Designing a nanobody against a DUF1885 protein

How do you cover exposed hydrophobic side chains without stranding the polar groups around them? That is the problem at this site on the DUF1885 domain-containing protein from Pontibacillus yanchengensis, where leucines and aromatic rings sit on strands beside charged residues and polar loops. Burying the greasy surface is generally favorable, but any polar group that loses its water needs a new partner.

Target sequence: MSESAYITLVDQSKHQTITLKEIEEILEMYQLICQKTGAQLGWDYHSSSFPYNVEEIQLENTSFLLLRGNNEKYSYILMGVQTNLSNEDKNCVIQITLPNGYTQGDKNKAIEFSKYITTQVEGELILFNKRKMYFYKR

Starting nanobody: QVQLQESGGGLVQAGGSLRLSCAASGSTLYIVESGWYRQAPGKEREFVAAIFVGGSTKYADSVKGRFTISRDNAKNTVYLQMNSLKPEDTAVYYCAVLQLLPGVPDYWGQGTQVTVSS

In silico complex, binder last:
């Protein structure tokens, strides 16, 4: 079955909205950090840290990012942006989805990416196990 | 809303073949994944196969090499070709789709029975 994690942009967040392009940029920064860490430690860390090719998929009225695994250990991760429908809060939400048939590798990476993205946007994270984490100063 | 109708189930002897169909109707836009699951009596529902927007496929280890998922976009229909069937493949087979929209992420069919006799 599919599972989702949610990153909510709150008033205390760095920004209150985000685009798919900005999420792509955050993921590119993740890759650069992993590359620099590998170089400092003397091995190729970056090629194993982000085992996906990123595609933007256009649907009729919306779009999302598809992270397509580049080897047998990784299948797919989906990332989309939506607006919270609560009348009291109209927060921007990043939804990170593990589609049906996802691998343990995908889940481990989705957790890593969820935490990293939430750190960069200073948001509120609800993980796949429903654990709630805060990445903004309160 | 998406409506899913499975067909093609039945009784088959071990080593035989069946082809399941899942016809989708209604609001079929935004489907990013279509797949098959199965549930044997007294067991949890388990993943069988999926086909993603763009054509990539995924299979459970227990069916690799025997089952093939495919899609006919013109008919909004997903197929599961099941070859070299074993008694262990006996289950109710469910079609499911994932839409990436606010609200309901998964839709399920009502299931079709596959029975493999020894």
């Amino acid at each position: 079955m599919s599972e989702s994690a949610y990153i909510t942009l709150v008033d205390q967040s760095k920004h209150q909205t985000i685009t798919l392009k900005e999420i792509e940029e955050i993921l590119e920064m993740y890759q650069l950090i992993c590359q620099k860490t590998g170089a400092q430690l003397g091995w190729d860390y970056h090629s194993s840290s982000f085992p996906y090719n990123v595609e933007e998929i256009q649907l009729e009225n919306t779009s999302f990012l598809l992270l397509r695994g580049n080897n047998e250990k990784y299948s797919y991760i989906l990332m989309g942006v939506q607006t919270n429908l609560s009348n009291e809060d109209k927060n921007c939400v990043i939804q990170i989805t593990l589609p049906n048939g996802y691998t343990q590798g995908d889940k481990n990476k989705a957790i890593e990416f969820s935490k990293y993205i939430t750190t960069q946007v200073e948001g509120e994270l609800i993980l796949f196990n429903k654990r709630k984490m805060y990445f903004y100063k309160r | 809303q998406v409506q899913l109708q499975e067909s093609g189930g039945g009784l088959v002897q071990a080593g035989g073949s069946l082809r399941l169909s899942c016809a989708a109707s209604g609001s079929t836009l935004y489907i990013v994944e279509s797949g098959w699951y199965r549930q044997a009596p007294g067991k949890e529902r388990e993943f069988v196969a999926a086909i993603f927007v763009g054509g990539s496929t995924k299979y459970a280890d227990s069916v690799k090499g025997r089952f093939t998922i495919s899609r006919d976009n013109a008919k909004n229909t997903v197929y599961l070709q099941m070859n070299s069937l074993k008694p262990e493949d006996t289950a109710v087979y469910y079609c499911a789709v994932l839409q990436l929209l606010p609200g309901v992420p998964d839709y399920w069919g009502q299931g079709t029975q596959v029975t493999v006799s020894s």

All the structures and binding outcomes here come from computation rather than measurement. Each candidate is made by mutating the running best, which is initially the starting nanobody. That design has no reliably predicted placement on the target, so its contacts cannot be assigned.

1. Y30G+L101G+G103N makes the modelled interaction weaker. It removes an aromatic ring from CDR1 and a leucine side chain from CDR3, while giving a CDR3 glycine an amide. The new glycines might loosen the loops, but neither design docks convincingly enough to show a cause.

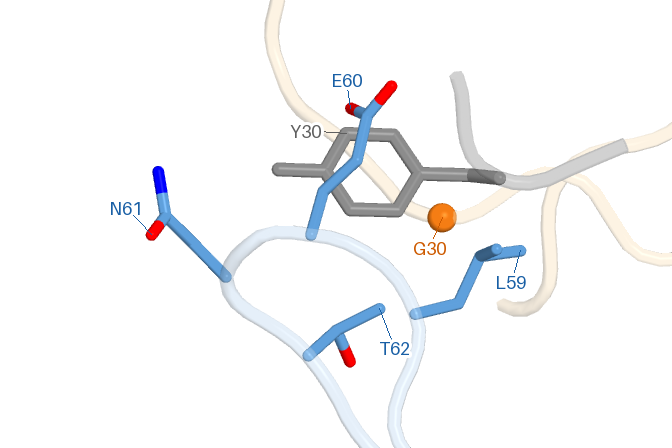
Y30G near target Leu59, Glu60, Asn61 and Thr62, with the old side chain in gray, the new one in orange and target residues in blue. Only one of the repeated predictions is pictured each time, with dashes for its possible hydrogen bonds; a bond that most other predictions lack is treated as absent in the text.

2. G103N alone is predicted to diminish binding. Glycine permits backbone shapes that other residues adopt less easily, which may matter in CDR3, though the placement remains too uncertain to tell.

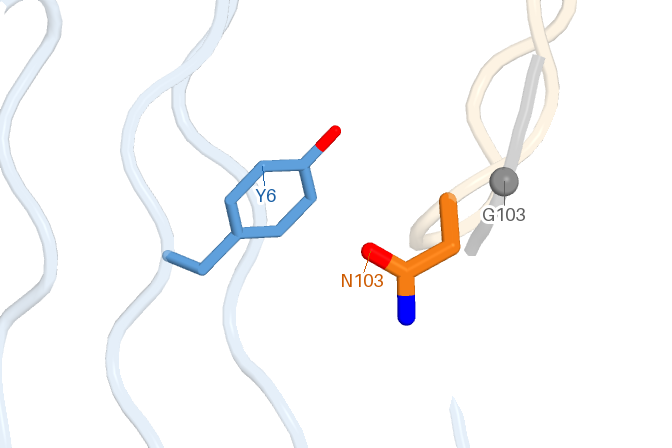
G103N near target Tyr6, with the old binder laid onto the new pose.

3. With V104P, the modelled interaction gets weaker. Proline restricts the CDR3 backbone and removes an amide hydrogen, but there are no trustworthy contacts to connect either effect to the result.

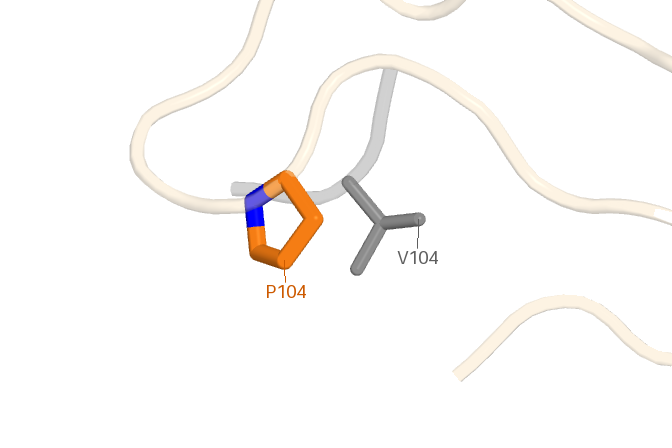
V104P, with no target residue close enough to be drawn.

4. G54N+L101G+V104P leaves predicted binding about the same. The CDR2 amide, the trimmed CDR3 leucine or both seem to offset the proline's cost. The nanobody still finds no definite position, and the mutations are not kept.

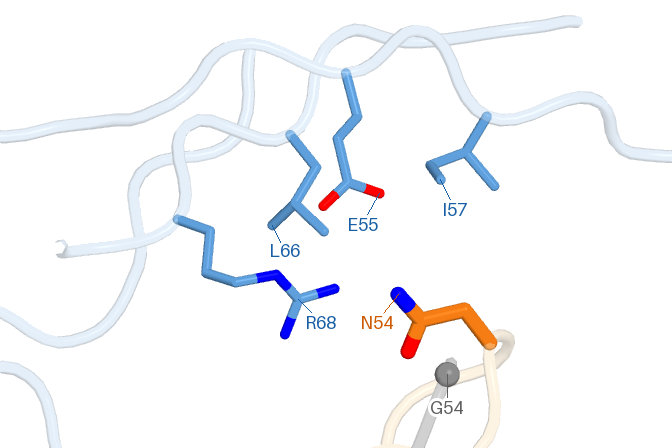
G54N near target Glu55, Ile57, Leu66 and Arg68.

5. K58N is expected to diminish binding. A long, positive CDR2 side chain becomes a short, neutral one, with no dependable docking before or after to explain the loss. The starting nanobody remains the running best.

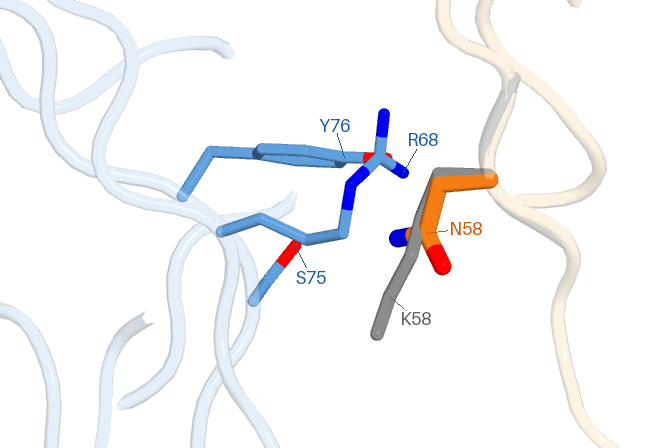
K58N near target Arg68, Ser75 and Tyr76, with the old binder laid onto the new pose.

6. For Y30I+F52S+L98Y, the modelled interaction comes out weaker. CDR1 and CDR2 each lose an aromatic ring while CDR3 gains one. The placement is still unresolved, and no single mutation can be blamed.

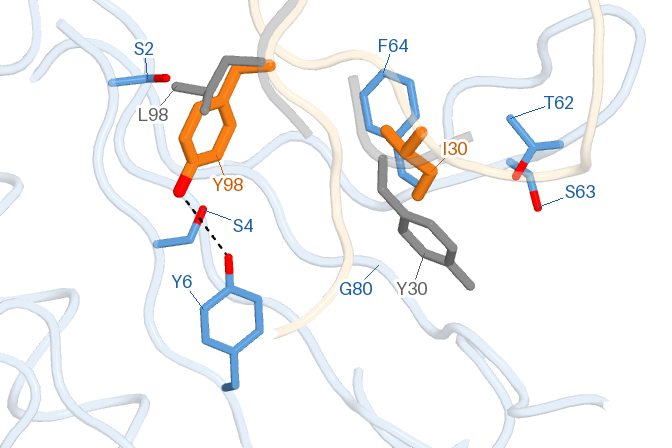
Y30I and L98Y near target Ser2, Tyr6, Thr62 and Phe64, with the old binder laid onto the new pose.

7. E33Q+G54N+V104P is predicted to boost binding greatly, and this candidate becomes the running best. A defined interface now appears. In CDR1, Gln33 rests against target Pro99 and Asn100, hydrogen bonding to both the backbone and side chain of the latter. Binder Asn54 lies against target Ile57, while binder Pro104 makes no lasting contact. G54N and V104P were also in candidate 4, so removing the charge at position 33 is the likeliest explanation, although this candidate does not isolate it.

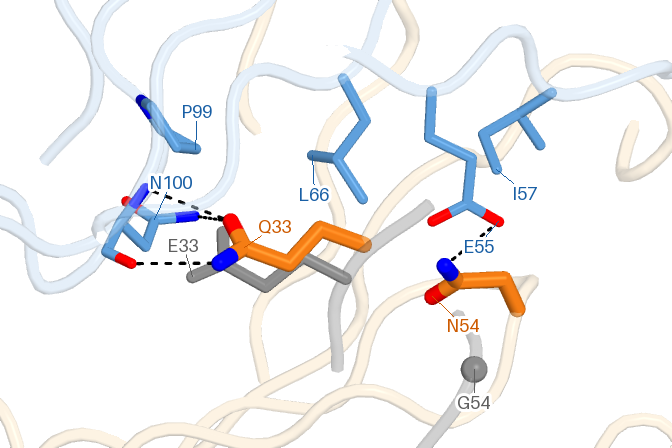
E33Q and G54N with target Glu55, Ile57, Leu66, Pro99 and Asn100.

8. K58N, on this new background, makes the modelled interaction stronger and is kept. The lysine simply leans on target Ser75, whereas the asparagine hydrogen bonds to that serine and to the backbone of target Gly101. A short amide seems well matched to these polar loops. The same mutation hurt in candidate 5, which suggests that it pays only once the nanobody is seated.

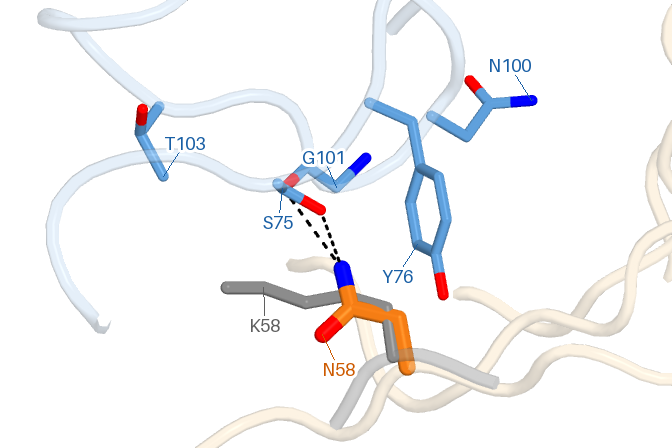
K58N among target Ser75, Tyr76, Asn100, Gly101 and Thr103.

9. Q33N+L100Y+D106Y sharply diminishes predicted binding. In the running best, Gln33 hydrogen bonds to target Asn100, and CDR3 Asp106 to target Ser2. CDR3 Leu100 touches target Phe64 while its backbone bonds to target Gln82. After mutation, no reliable placement remains. The shorter amide may not reach its partner, and the tyrosines may crowd the interface, but these effects cannot be separated.

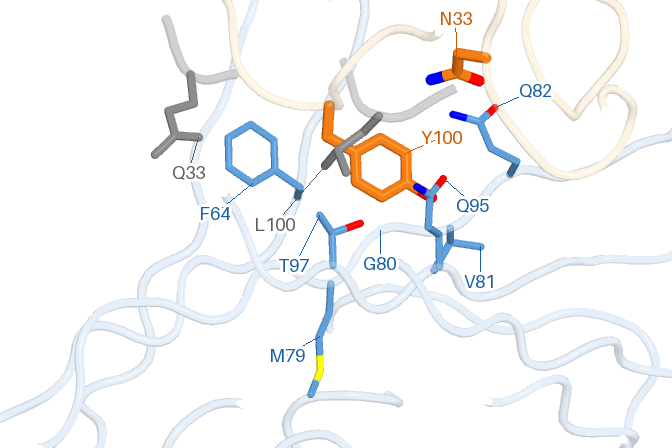
L100Y and Q33N with target residues including Phe64, Gln82, Gln95 and Thr97.

10. With L101G, the modelled interaction gets stronger, giving a new running best. The CDR3 leucine only grazes target Gln82 and Gln95, and the glycine just brushes Gln82. These contacts do little to explain the gain. Possibly a greasy side chain earns nothing beside polar amides, or glycine lets the loop relax.

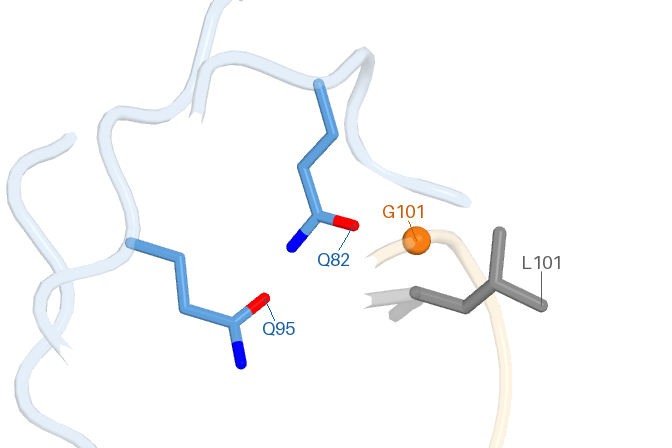
L101G beside target Gln82 and Gln95.

11. F52Y is predicted to diminish binding severely. Phe52 in CDR2 nestles among target Leu66, Tyr76, Leu78 and Pro99, and tyrosine keeps those neighbors except Leu78. The only chemical addition is a hydroxyl, which is probably costly to bury in this hydrophobic patch and may displace the ring. Phenylalanine stays.

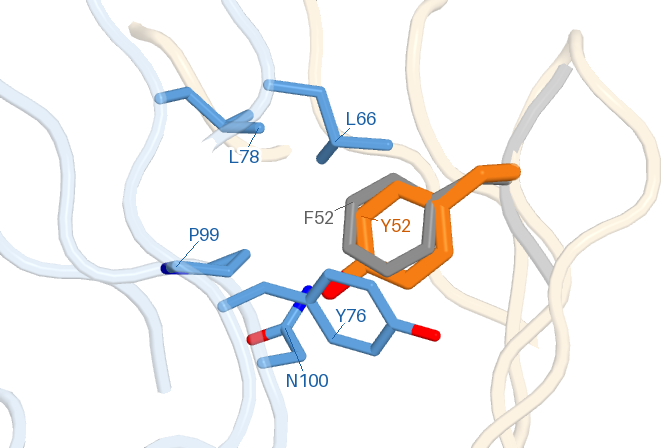
F52Y among target Leu66, Tyr76, Leu78, Pro99 and Asn100.

12. V32R+F52I+G101Q leaves the modelled interaction far weaker. Beforehand, CDR1 Val32 sits against target Phe64, binder Phe52 fills the hydrophobic patch, and binder Gly101 skims target Gln82. Afterward the nanobody has no clear docking position. A charge beside target Phe64 and the loss of the binder's ring are both plausible causes, neither tested alone.

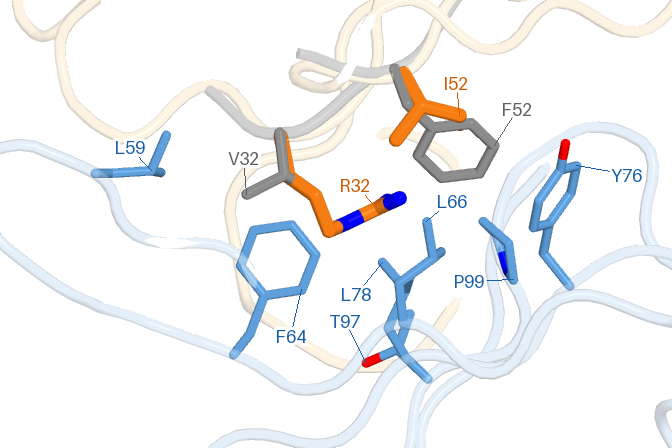
F52I and V32R near target Leu59, Phe64, Leu66, Tyr76 and Leu78, with the variant laid onto the earlier design's pose.

13. T57N boosts predicted binding and is carried forward. The CDR2 threonine hardly reaches target Tyr76, whereas the asparagine hydrogen bonds to it through the binder's backbone. Next door, binder Asn58 settles against Tyr76 and gives up its bond to the backbone of target Gly101. Since the new bond uses the main chain, replacing a beta-branched residue may help by letting this segment shift toward the ring.

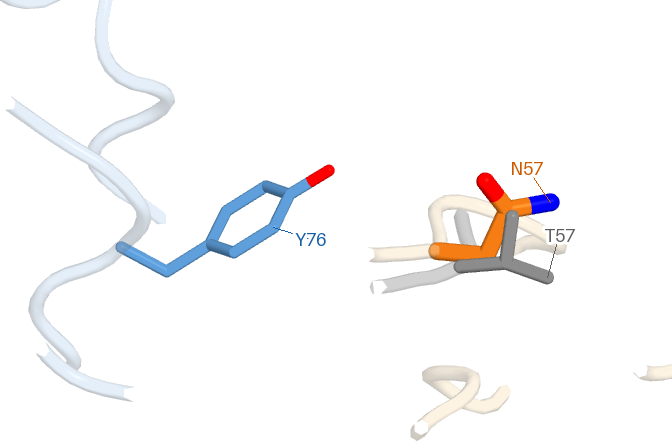
T57N beside target Tyr76.

14. Under S34M+N57T+Q99K, the modelled interaction gets much weaker, and the placement becomes uncertain. N57T reverses the mutation that brought the backbone bond to target Tyr76. However, earlier designs docked with threonine there, so that alone seems insufficient. Neither Ser34 in CDR1 nor Gln99 in CDR3 touches the target consistently, so added bulk or charge may act by disturbing the binder's own loops.

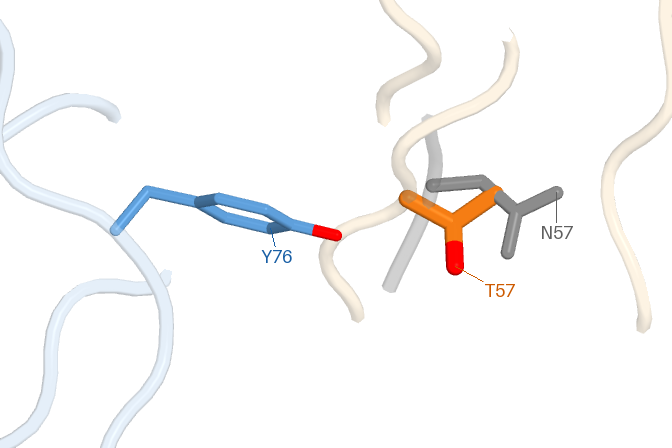
N57T beside target Tyr76.

15. Q33E is expected to diminish binding greatly, so glutamine stays. Glutamate retains the packing and hydrogen bonds with target Asn100, while binder Asn58 leaves target Tyr76 and regains its bond to the backbone of target Gly101. Such modest rearrangement hardly accounts for the loss. More likely, a carboxylate is expensive to strip of water against a neutral loop. This isolates the importance of position 33 and fits the uncertain docking of the early designs, all of which carry Glu33.

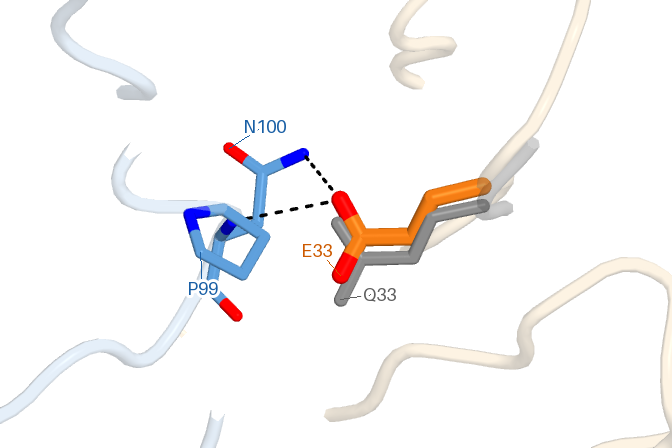
Q33E beside target Pro99 and Asn100.

The overall best is candidate 13, carrying E33Q+G54N+T57N+K58N+L101G+V104P. Its interface is confidently modelled, and its predicted binding is far stronger than that of the starting nanobody.

Final sequence: QVQLQESGGGLVQAGGSLRLSCAASGSTLYIVQSGWYRQAPGKEREFVAAIFVNGSNNYADSVKGRFTISRDNAKNTVYLQMNSLKPEDTAVYYCAVLQLGPGPPDYWGQGTQVTVSS

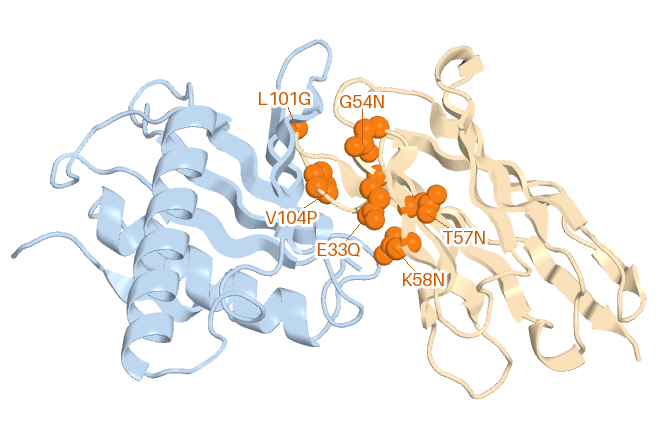
The whole final complex, with the target in pale blue, the binder in pale orange and side chains that differ from the start as orange spheres.

So what does this target want? The predictions favor a nonpolar center with mostly neutral hydrogen bonding groups around it. The clearest preferences are phenylalanine at binder position 52, against target Leu66, Tyr76, Leu78 and Pro99, and glutamine at position 33, against target Asn100. In the final model, binder Val32, Val53 and Leu100 extend the hydrophobic cover over target Phe64, and binder Leu98 meets target Thr97 and Pro99, though none is tested individually.

At the rim, the predictions favor asparagines at binder positions 57 and 58, beside target Ser75 and Tyr76, and glycine over leucine at binder position 101. Binder Asn54 and Ser56 hydrogen bond to target Glu55 and Arg68, respectively, and binder Asp106 to target Ser2. The framework also takes part, with Tyr37 and Phe47 against target Asn100 and Trp108 against target Met1.

The things to avoid, by these predictions, are a negative charge at binder position 33 and a hydroxyl on the ring at position 52. Both look conservative and preserve most modelled contacts, yet each carries a large computed cost.